Client: The target is a ragulator complex protein LAMTOR5 homolog from Homosclerophorida: MEKELERQLDETMSQSGVVGLVCADSKGLCLGARGNGTAYAAAHITTLANKGRELAPYGSDPVIILESPGCNVLIKQQGGITLAVNKIP

The starting antibody Fv is: VH: QVQLLQSGAELVRPGASVTLSCKASGYTFTSYVIHWVKQTPVRGLDWIGAFTALYGQPASNQKVKGRAILTADKSSSTAYMELRSLTSEDSAVYYCTRNDLRYGFDVWGTGTTVTVSS VL: DVLMTQTPLSLPVSLGGQASISCRSSQSPGIFADYNTLEWYLQKPGQSPKLLIYKVSNRFSGVPDRFSGSGSGTDFTLKISRVETEDLGVYYCFQDTISSRTFGGGTKLEIK

In silico complex, binder last:
């Protein structure tokens, strides 16, 4: 179970243009981090995902996209797990 | 006027390395990411990688990982790609291009032809 | 890896006719399915590629309204009405997803 999560994080990191990731549980605790992703961000991405869900009144789980010239951050929550992926823009 | 000017044609031998340059002008260099794209007649366009001059962060596709070294010099507004351990498969036209967050690859360089011959 | 299948490889048309080019992604949307930028580029003979369409259906600055993009998910189409000689060249789709940045194989538009 933990080995499967680590394998999936490593596979995501191997994809073109991915430079970091952070995975958090429903309480905002870090389940894993890679590359330029930091465990410190786990609570923050969970808070962002929770607030994003509140803004989507029909209950869909939104994708939050933070676009900047140096890094794009894609954040989605599914099944109580929040994943943030840092992608080179 | 926004421009990307690429270095001239290269004729190299297998096993050697080549460094291609891409000089940007007409915009703030660190505000956009420079990407590199390979073109051959058979395969068409193929994304190679990118480098964020603002943060010094490279990324590349898996086919060239370890062989392609992407860098930039902010003071000269120039992006570089060094391609090592060349084979005939690396013979191609190489473009640099600018990624605009809103549009995509909105400005392309002039292209550099690399010919690897034994 | 994601494969972008572009059809046809060669597309002969009459001047003033209509052209339709298809681009199909091999990969279903994942958790980030909403992050799916698809673009179309034209490379005229002897020139660098140029952006035509961004985010599936939006024409880039200076692109005539006879170019239109459409599609969703894994299937995308570029249509060109009233084809002119300036439209000749090779068309490429490009998809930017979390998992890949991939060009289609290209479609050469040429006069019958």

Where is the site?

Consultant: It spans target strands from Val63 to Lys87, the loop around Gly70, the Ile88–Pro89 tail and the stretch from Ser14 to Val19. All structures and binding effects here are computed, not measured. Numbering is sequential along each chain. Antibody residues are marked heavy or light, and unmarked ones are the target's.

Client: The starting Fv has no reliable pose, so heavy Gln57 in CDR-H2 has no assignable partners. Is heavy Gln57Phe a tighter or looser binder?

Consultant: Neither; predicted binding is about the same. The mutant also lacks a convincing pose, so the baseline stays.

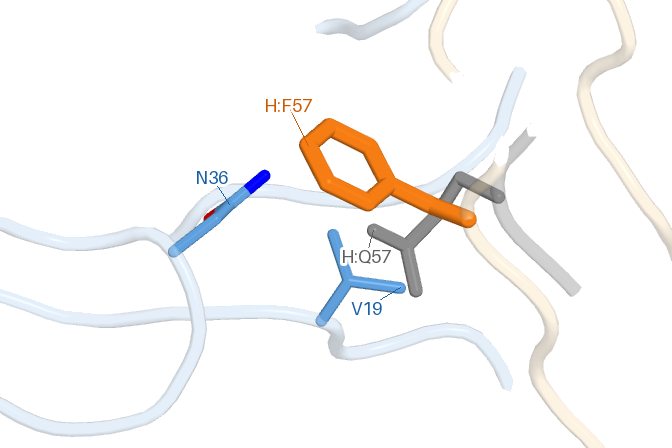
Heavy Gln57Phe near Val19 and Asn36, with the old side chain gray, the new one orange and target residues blue. The close-ups each come from a single predicted structure, whose polar contacts are dashed; only those that persist from model to model count as bonds in the text.

Client: Heavy Leu101 in CDR-H3 likewise has no assignable partners. Evaluate heavy Leu101Asn: better, worse or equivalent?

Consultant: A far better binder, as predicted, and the new baseline. A pose emerges, with the asparagine against Glu67 and Pro89, hydrogen bonding to Asn72 and the Ser68 backbone. Its amide probably anchors the loop at a polar patch that leucine cannot satisfy.

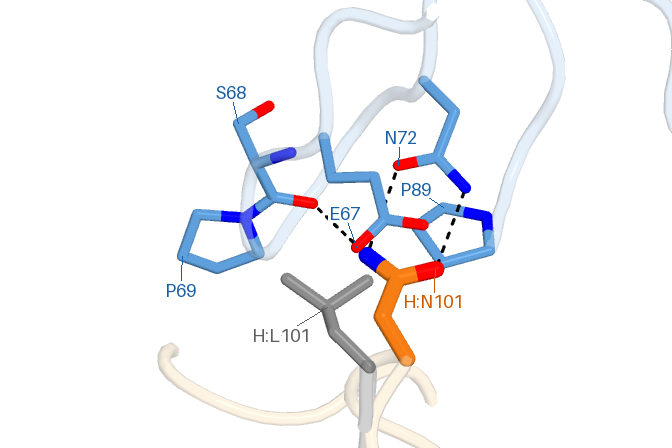
Heavy Leu101Asn with Glu67, Ser68, Pro69, Asn72 and Pro89.

Client: In CDR-H2, heavy Tyr55 rests on Gly70 and heavy Ala59 on Gly17. Tighter or looser after heavy Tyr55Leu with Ala59Val?

Consultant: Neither, really, in the model, so the baseline holds. Leucine still covers Gly70 and valine adds Ile88, while heavy Gln62 leaves Ser14. Both positions seem to tolerate these nonpolar replacements.

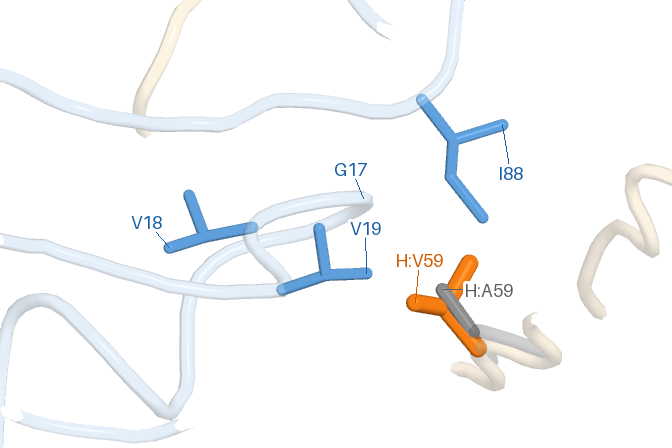
Heavy Ala59Val with Gly17, Val18, Val19 and Ile88.

Client: Light Phe32 in CDR-L1 lies against Val63, Leu74, Ile75, Lys76 and Val85. Is light Phe32Pro, with heavy Tyr55Phe over Gly70, likely to strengthen binding?

Consultant: No, it is predicted to weaken it. Heavy Phe55 keeps Gly70, but proline makes no lasting contact. Uncovering that largely hydrophobic strand surface is the likely cost, though the substitutions are not separated.

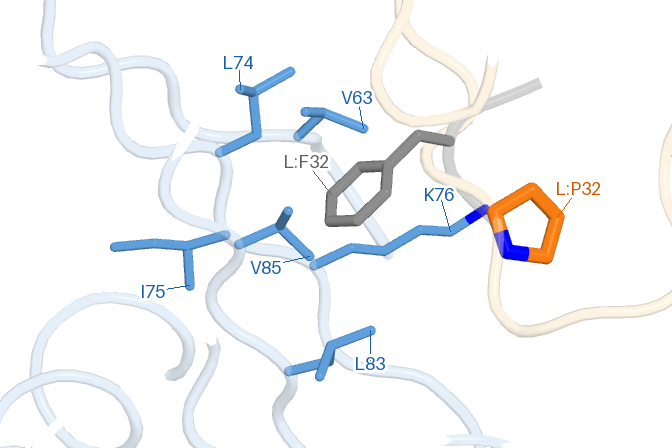
Light Phe32Pro with Val63, Leu74, Ile75, Lys76, Leu83 and Val85.

Client: Light Tyr35, also in CDR-L1, touches Ile65 and Leu74. Should light Tyr35Lys, with heavy Tyr55Lys at the Gly70 contact, be considered a gain-of-binding mutant?

Consultant: No, it loses predicted binding. Light Lys35 reaches Val63 and Ile65 but gives up Leu74, and heavy Lys55 has no steady partner. Flexible, charged chains may cover these surfaces less well than rings do.

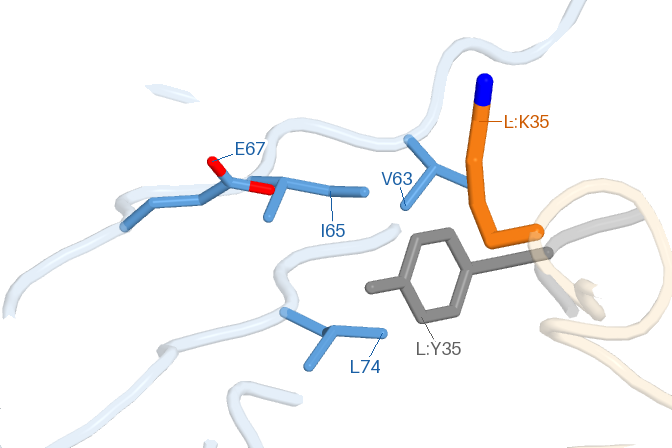
Light Tyr35Lys with Val63, Ile65, Glu67 and Leu74.

Client: Heavy Thr52 in CDR-H2 sits against Gly70 and hydrogen bonds to its backbone. Relative to the baseline, is heavy Thr52Leu tighter or looser?

Consultant: Looser, by prediction. Leucine touches Gly70 and Ile88 but cannot make that bond. Heavy Tyr55 also loses Gly70, and heavy Asn99 and Asn101 lose interactions with Pro89, suggesting that the extra bulk displaces neighbours.

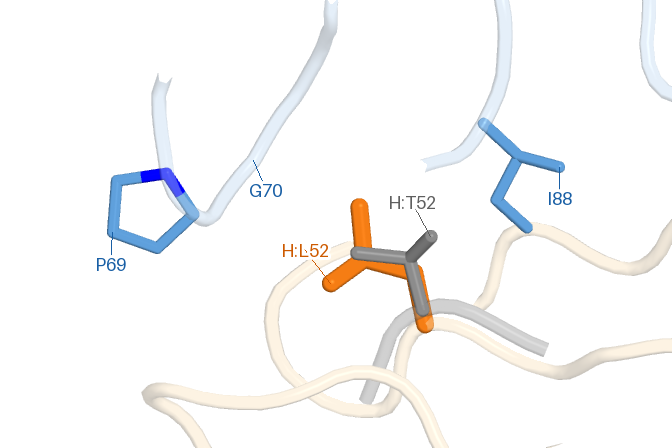
Heavy Thr52Leu with Pro69, Gly70 and Ile88.

Client: Evaluate heavy Tyr55Gly with Asn101Ser, replacing the ring over Gly70 and the amide bonded to Ser68 and Asn72.

Consultant: A worse binder, computationally. Glycine makes no steady contact, and serine only grazes Glu67. Serine is probably too short to reach the asparagine's partners, although either substitution could contribute.

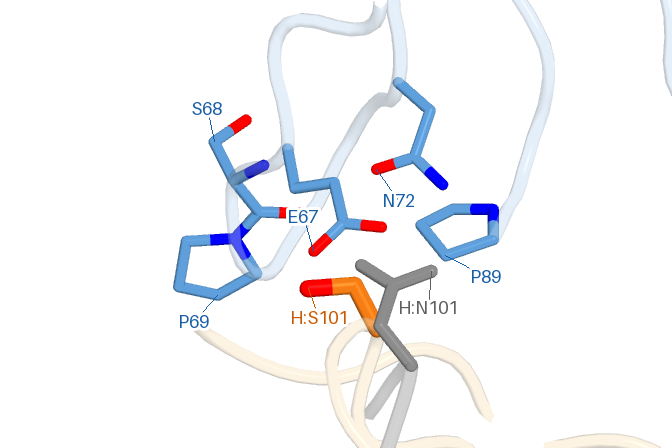
Heavy Asn101Ser with Glu67, Ser68, Pro69, Asn72 and Pro89.

Client: Light Ser100 in CDR-L3 just brushes Ser16, and heavy Tyr55 still covers Gly70. Tighter or looser after light Ser100Asn with heavy Tyr55Arg?

Consultant: Neither; modelled binding roughly matches, and the baseline stays. Arginine maintains the Gly70 contact, while light Asn100 finds no regular partner. Heavy position 55 can apparently accommodate a charge.

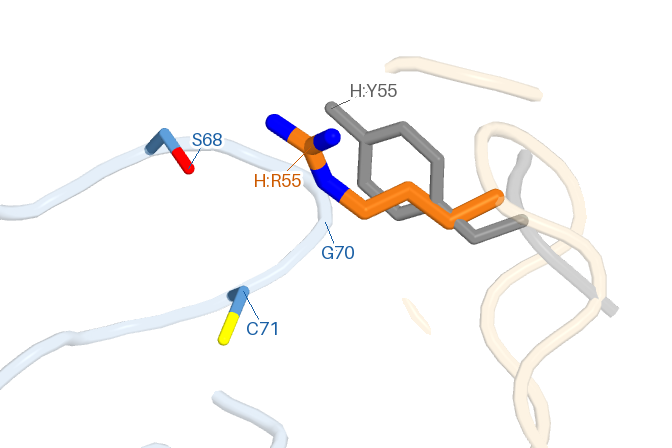
Heavy Tyr55Arg with Ser68, Gly70 and Cys71.

Client: Heavy Thr52 and Tyr55 both meet Gly70, the threonine with a hydrogen bond. Is heavy Thr52Ser with Tyr55Phe likely to strengthen binding?

Consultant: Yes, the prediction improves, and this pair becomes the baseline. Serine stays against Gly70 without the hydrogen bond, and phenylalanine extends to Cys71. Slightly smaller side chains may fit this loop more closely, but neither can take the credit alone.

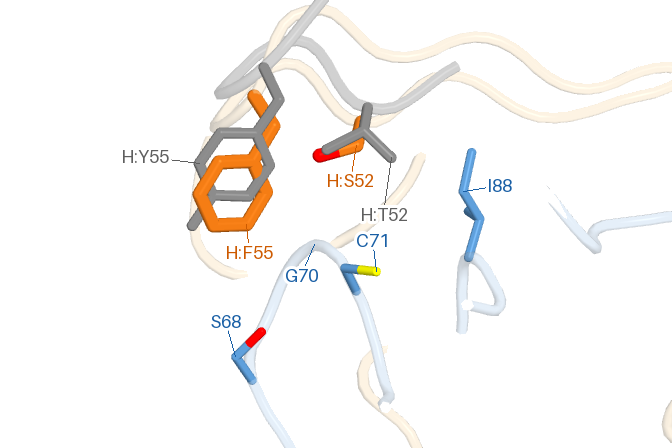
Heavy Tyr55Phe and Thr52Ser with Ser68, Gly70, Cys71 and Ile88.

Client: Light Phe32 occupies the patch around Leu74, and light Asp96 in CDR-L3 forms a salt bridge with Lys87. Should light Phe32Trp with Asp96Pro be considered a gain?

Consultant: No, it is expected to lose binding. Tryptophan keeps most of the patch, trading Ile75 for Leu83. At light Pro96, a backbone hydrogen bond to Lys87 replaces the salt bridge. The missing charge is a plausible cause, though the larger ring may matter too.

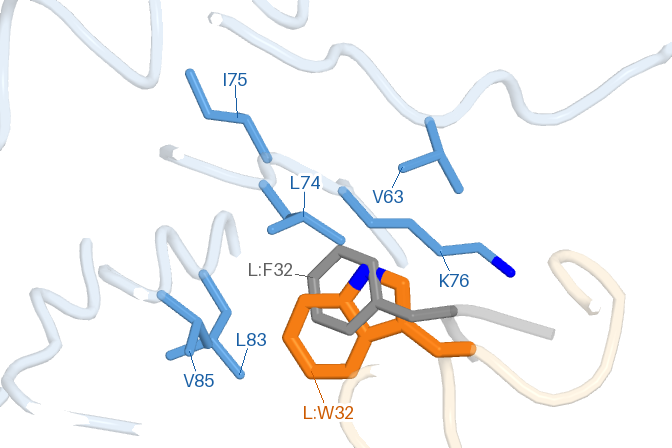
Light Phe32Trp with Val63, Leu74, Ile75, Lys76, Leu83 and Val85.

Client: Heavy Gln57 now touches Val19 and Ile88, while heavy Asn101 meets Glu67 and Pro89 and bonds to Asn72. Is heavy Gln57Leu with Asn101Tyr tighter or looser than the baseline?

Consultant: Looser, in the predictions. Leucine swaps Val19 for Cys71, and tyrosine only skims Glu67, losing Asn72 and Pro89. The ring probably fits poorly where a compact amide sits well, though heavy Leu57 may share responsibility.

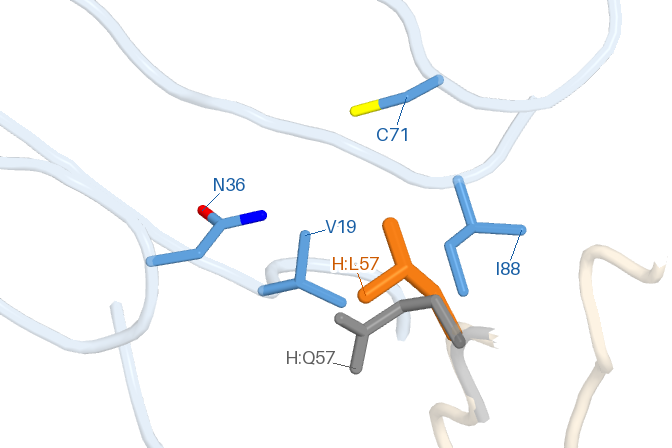
Heavy Gln57Leu with Val19, Asn36, Cys71 and Ile88.

Client: In CDR-L1, light Ile31 has only glancing contact with Val63, Lys76, Gln78 and Leu83, and light Asn36 has no steady partner. Evaluate light Ile31Tyr with Asn36Tyr.

Consultant: A better predicted binder, and both substitutions enter the baseline. Light Tyr31 settles against Lys76, Gln78 and Leu83. Its backbone hydrogen bonds to Lys76, and its side chain to the Gln78 and Ile81 backbones. That combination of ring and hydroxyl could explain the gain, but light Tyr36, though still without a partner, might help shape the loop.

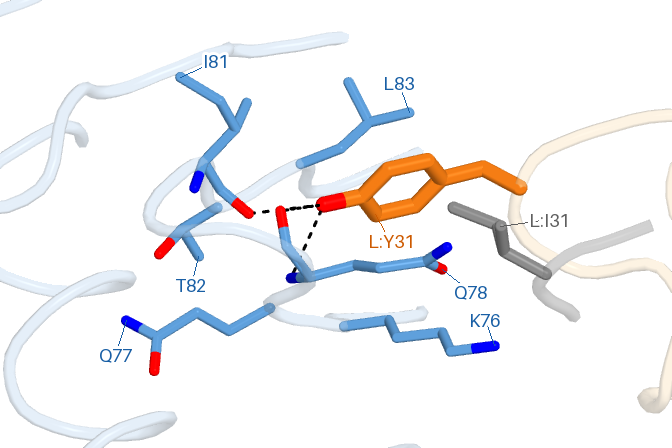
Light Ile31Tyr with Lys76, Gln77, Gln78, Ile81, Thr82 and Leu83.

Client: Tighter or looser after light Tyr31Lys with Asp96Gly, which replace that tyrosine beside Gln78 and the salt bridge partner of Lys87?

Consultant: Far looser, as computed, with no dependable pose left. There are no new contacts to interpret. Plausibly, removing an acid near Lys87 while adding a positive charge near Lys76 disfavors docking.

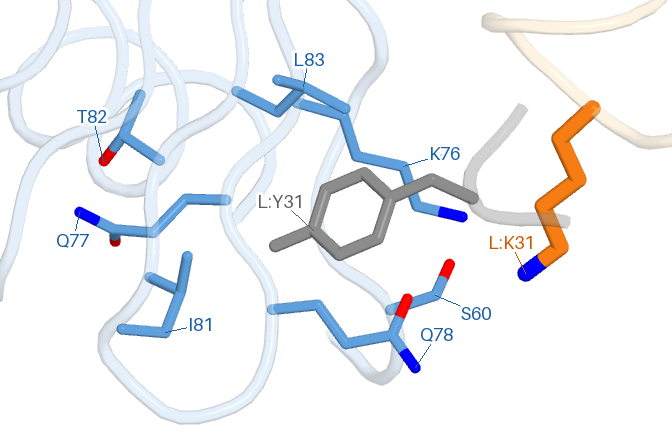
Light Tyr31Lys laid onto the earlier design's pose, with Lys76, Gln77, Gln78, Ile81 and Leu83.

Client: Heavy Asn99 in CDR-H3 rests on Pro89, and light Tyr31 bonds to Lys76, Gln78 and Ile81. Is heavy Asn99His with light Tyr31Ile likely to strengthen binding?

Consultant: No, it is predicted to be about neutral, and the baseline stands. Histidine keeps Pro89. Isoleucine lies against Lys76, Gln77, Gln78 and Leu83 without the hydrogen bonds. Those bonds may therefore be dispensable, unless histidine compensates, which cautions against crediting light Tyr31 alone for the earlier gain.

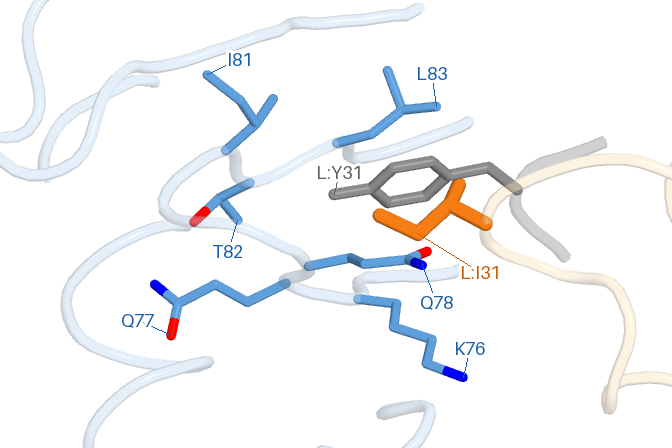
Light Tyr31Ile with Lys76, Gln77, Gln78, Ile81, Thr82 and Leu83.

Client: Light Phe32 covers Val63, Leu74, Ile75, Lys76, Leu83 and Val85, and light Tyr35 covers Ile65 and Leu74. Should light Phe32Leu with Tyr35His be considered a gain?

Consultant: No, the predicted loss is large. Leucine retains only Leu74 and Lys76, and histidine only Ile65. Light Tyr31 also loses its bonds to Gln78 and Ile81, and light Ser99 its bond to Ser16. Shrinking both side chains probably undermines the hydrophobic contact that holds the light chain in place.

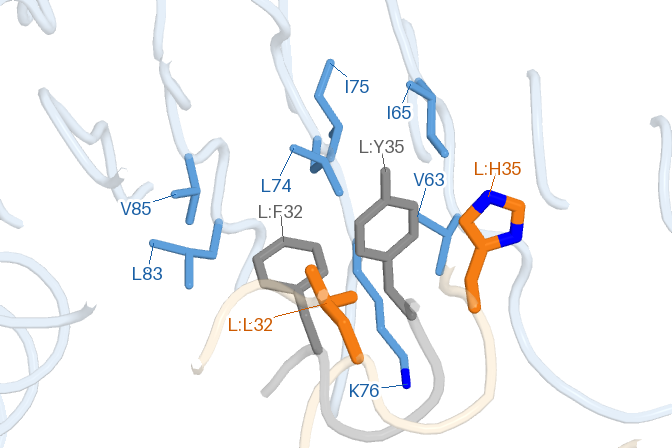
Light Phe32Leu and Tyr35His with Val63, Ile65, Leu74, Ile75, Lys76, Leu83 and Val85.

Client: Which design comes out best overall?

Consultant: The one carrying heavy Thr52Ser, Tyr55Phe and Leu101Asn with light Ile31Tyr and Asn36Tyr. It is predicted to bind far better than the start, with moderate confidence in the interface. Its sequence is: VH: QVQLLQSGAELVRPGASVTLSCKASGYTFTSYVIHWVKQTPVRGLDWIGAFSALFGQPASNQKVKGRAILTADKSSSTAYMELRSLTSEDSAVYYCTRNDNRYGFDVWGTGTTVTVSS VL: DVLMTQTPLSLPVSLGGQASISCRSSQSPGYFADYYTLEWYLQKPGQSPKLLIYKVSNRFSGVPDRFSGSGSGTDFTLKISRVETEDLGVYYCFQDTISSRTFGGGTKLEIK

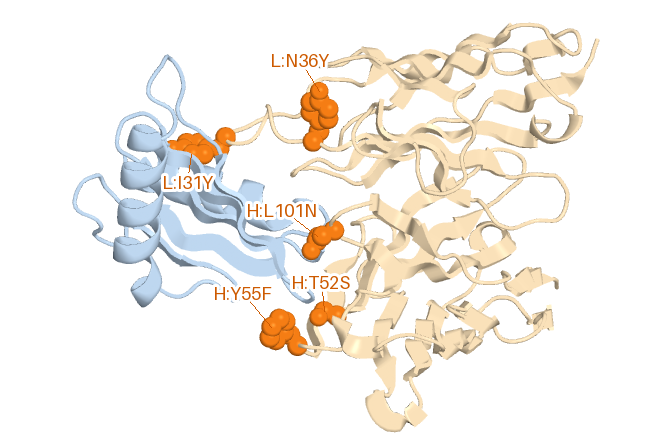
The final complex, with the target pale blue, the binder pale orange and side chains that differ from the start as orange spheres.

Client: What does this target want from a binder?

Consultant: The predictions favor asparagine at heavy 101, bonding to Ser68 and Asn72, which is the clearest single gain. They also favor light Phe32 and Tyr35 over the hydrophobic strands around Leu74, and light Asp96 opposite Lys87, although that evidence comes from paired substitutions. Light 31 suits tyrosine or isoleucine beside Leu83. At the Gly70 loop, they favor a small residue at heavy 52 and one large enough to reach from heavy 55, with serine and phenylalanine the best pair seen.

They argue against leucine at heavy 52 or 101. More tentatively, avoid serine or tyrosine at heavy 101, lysine at light 31 or 35, shrinking the rings at light 32 and 35, and removing the charge at light 96.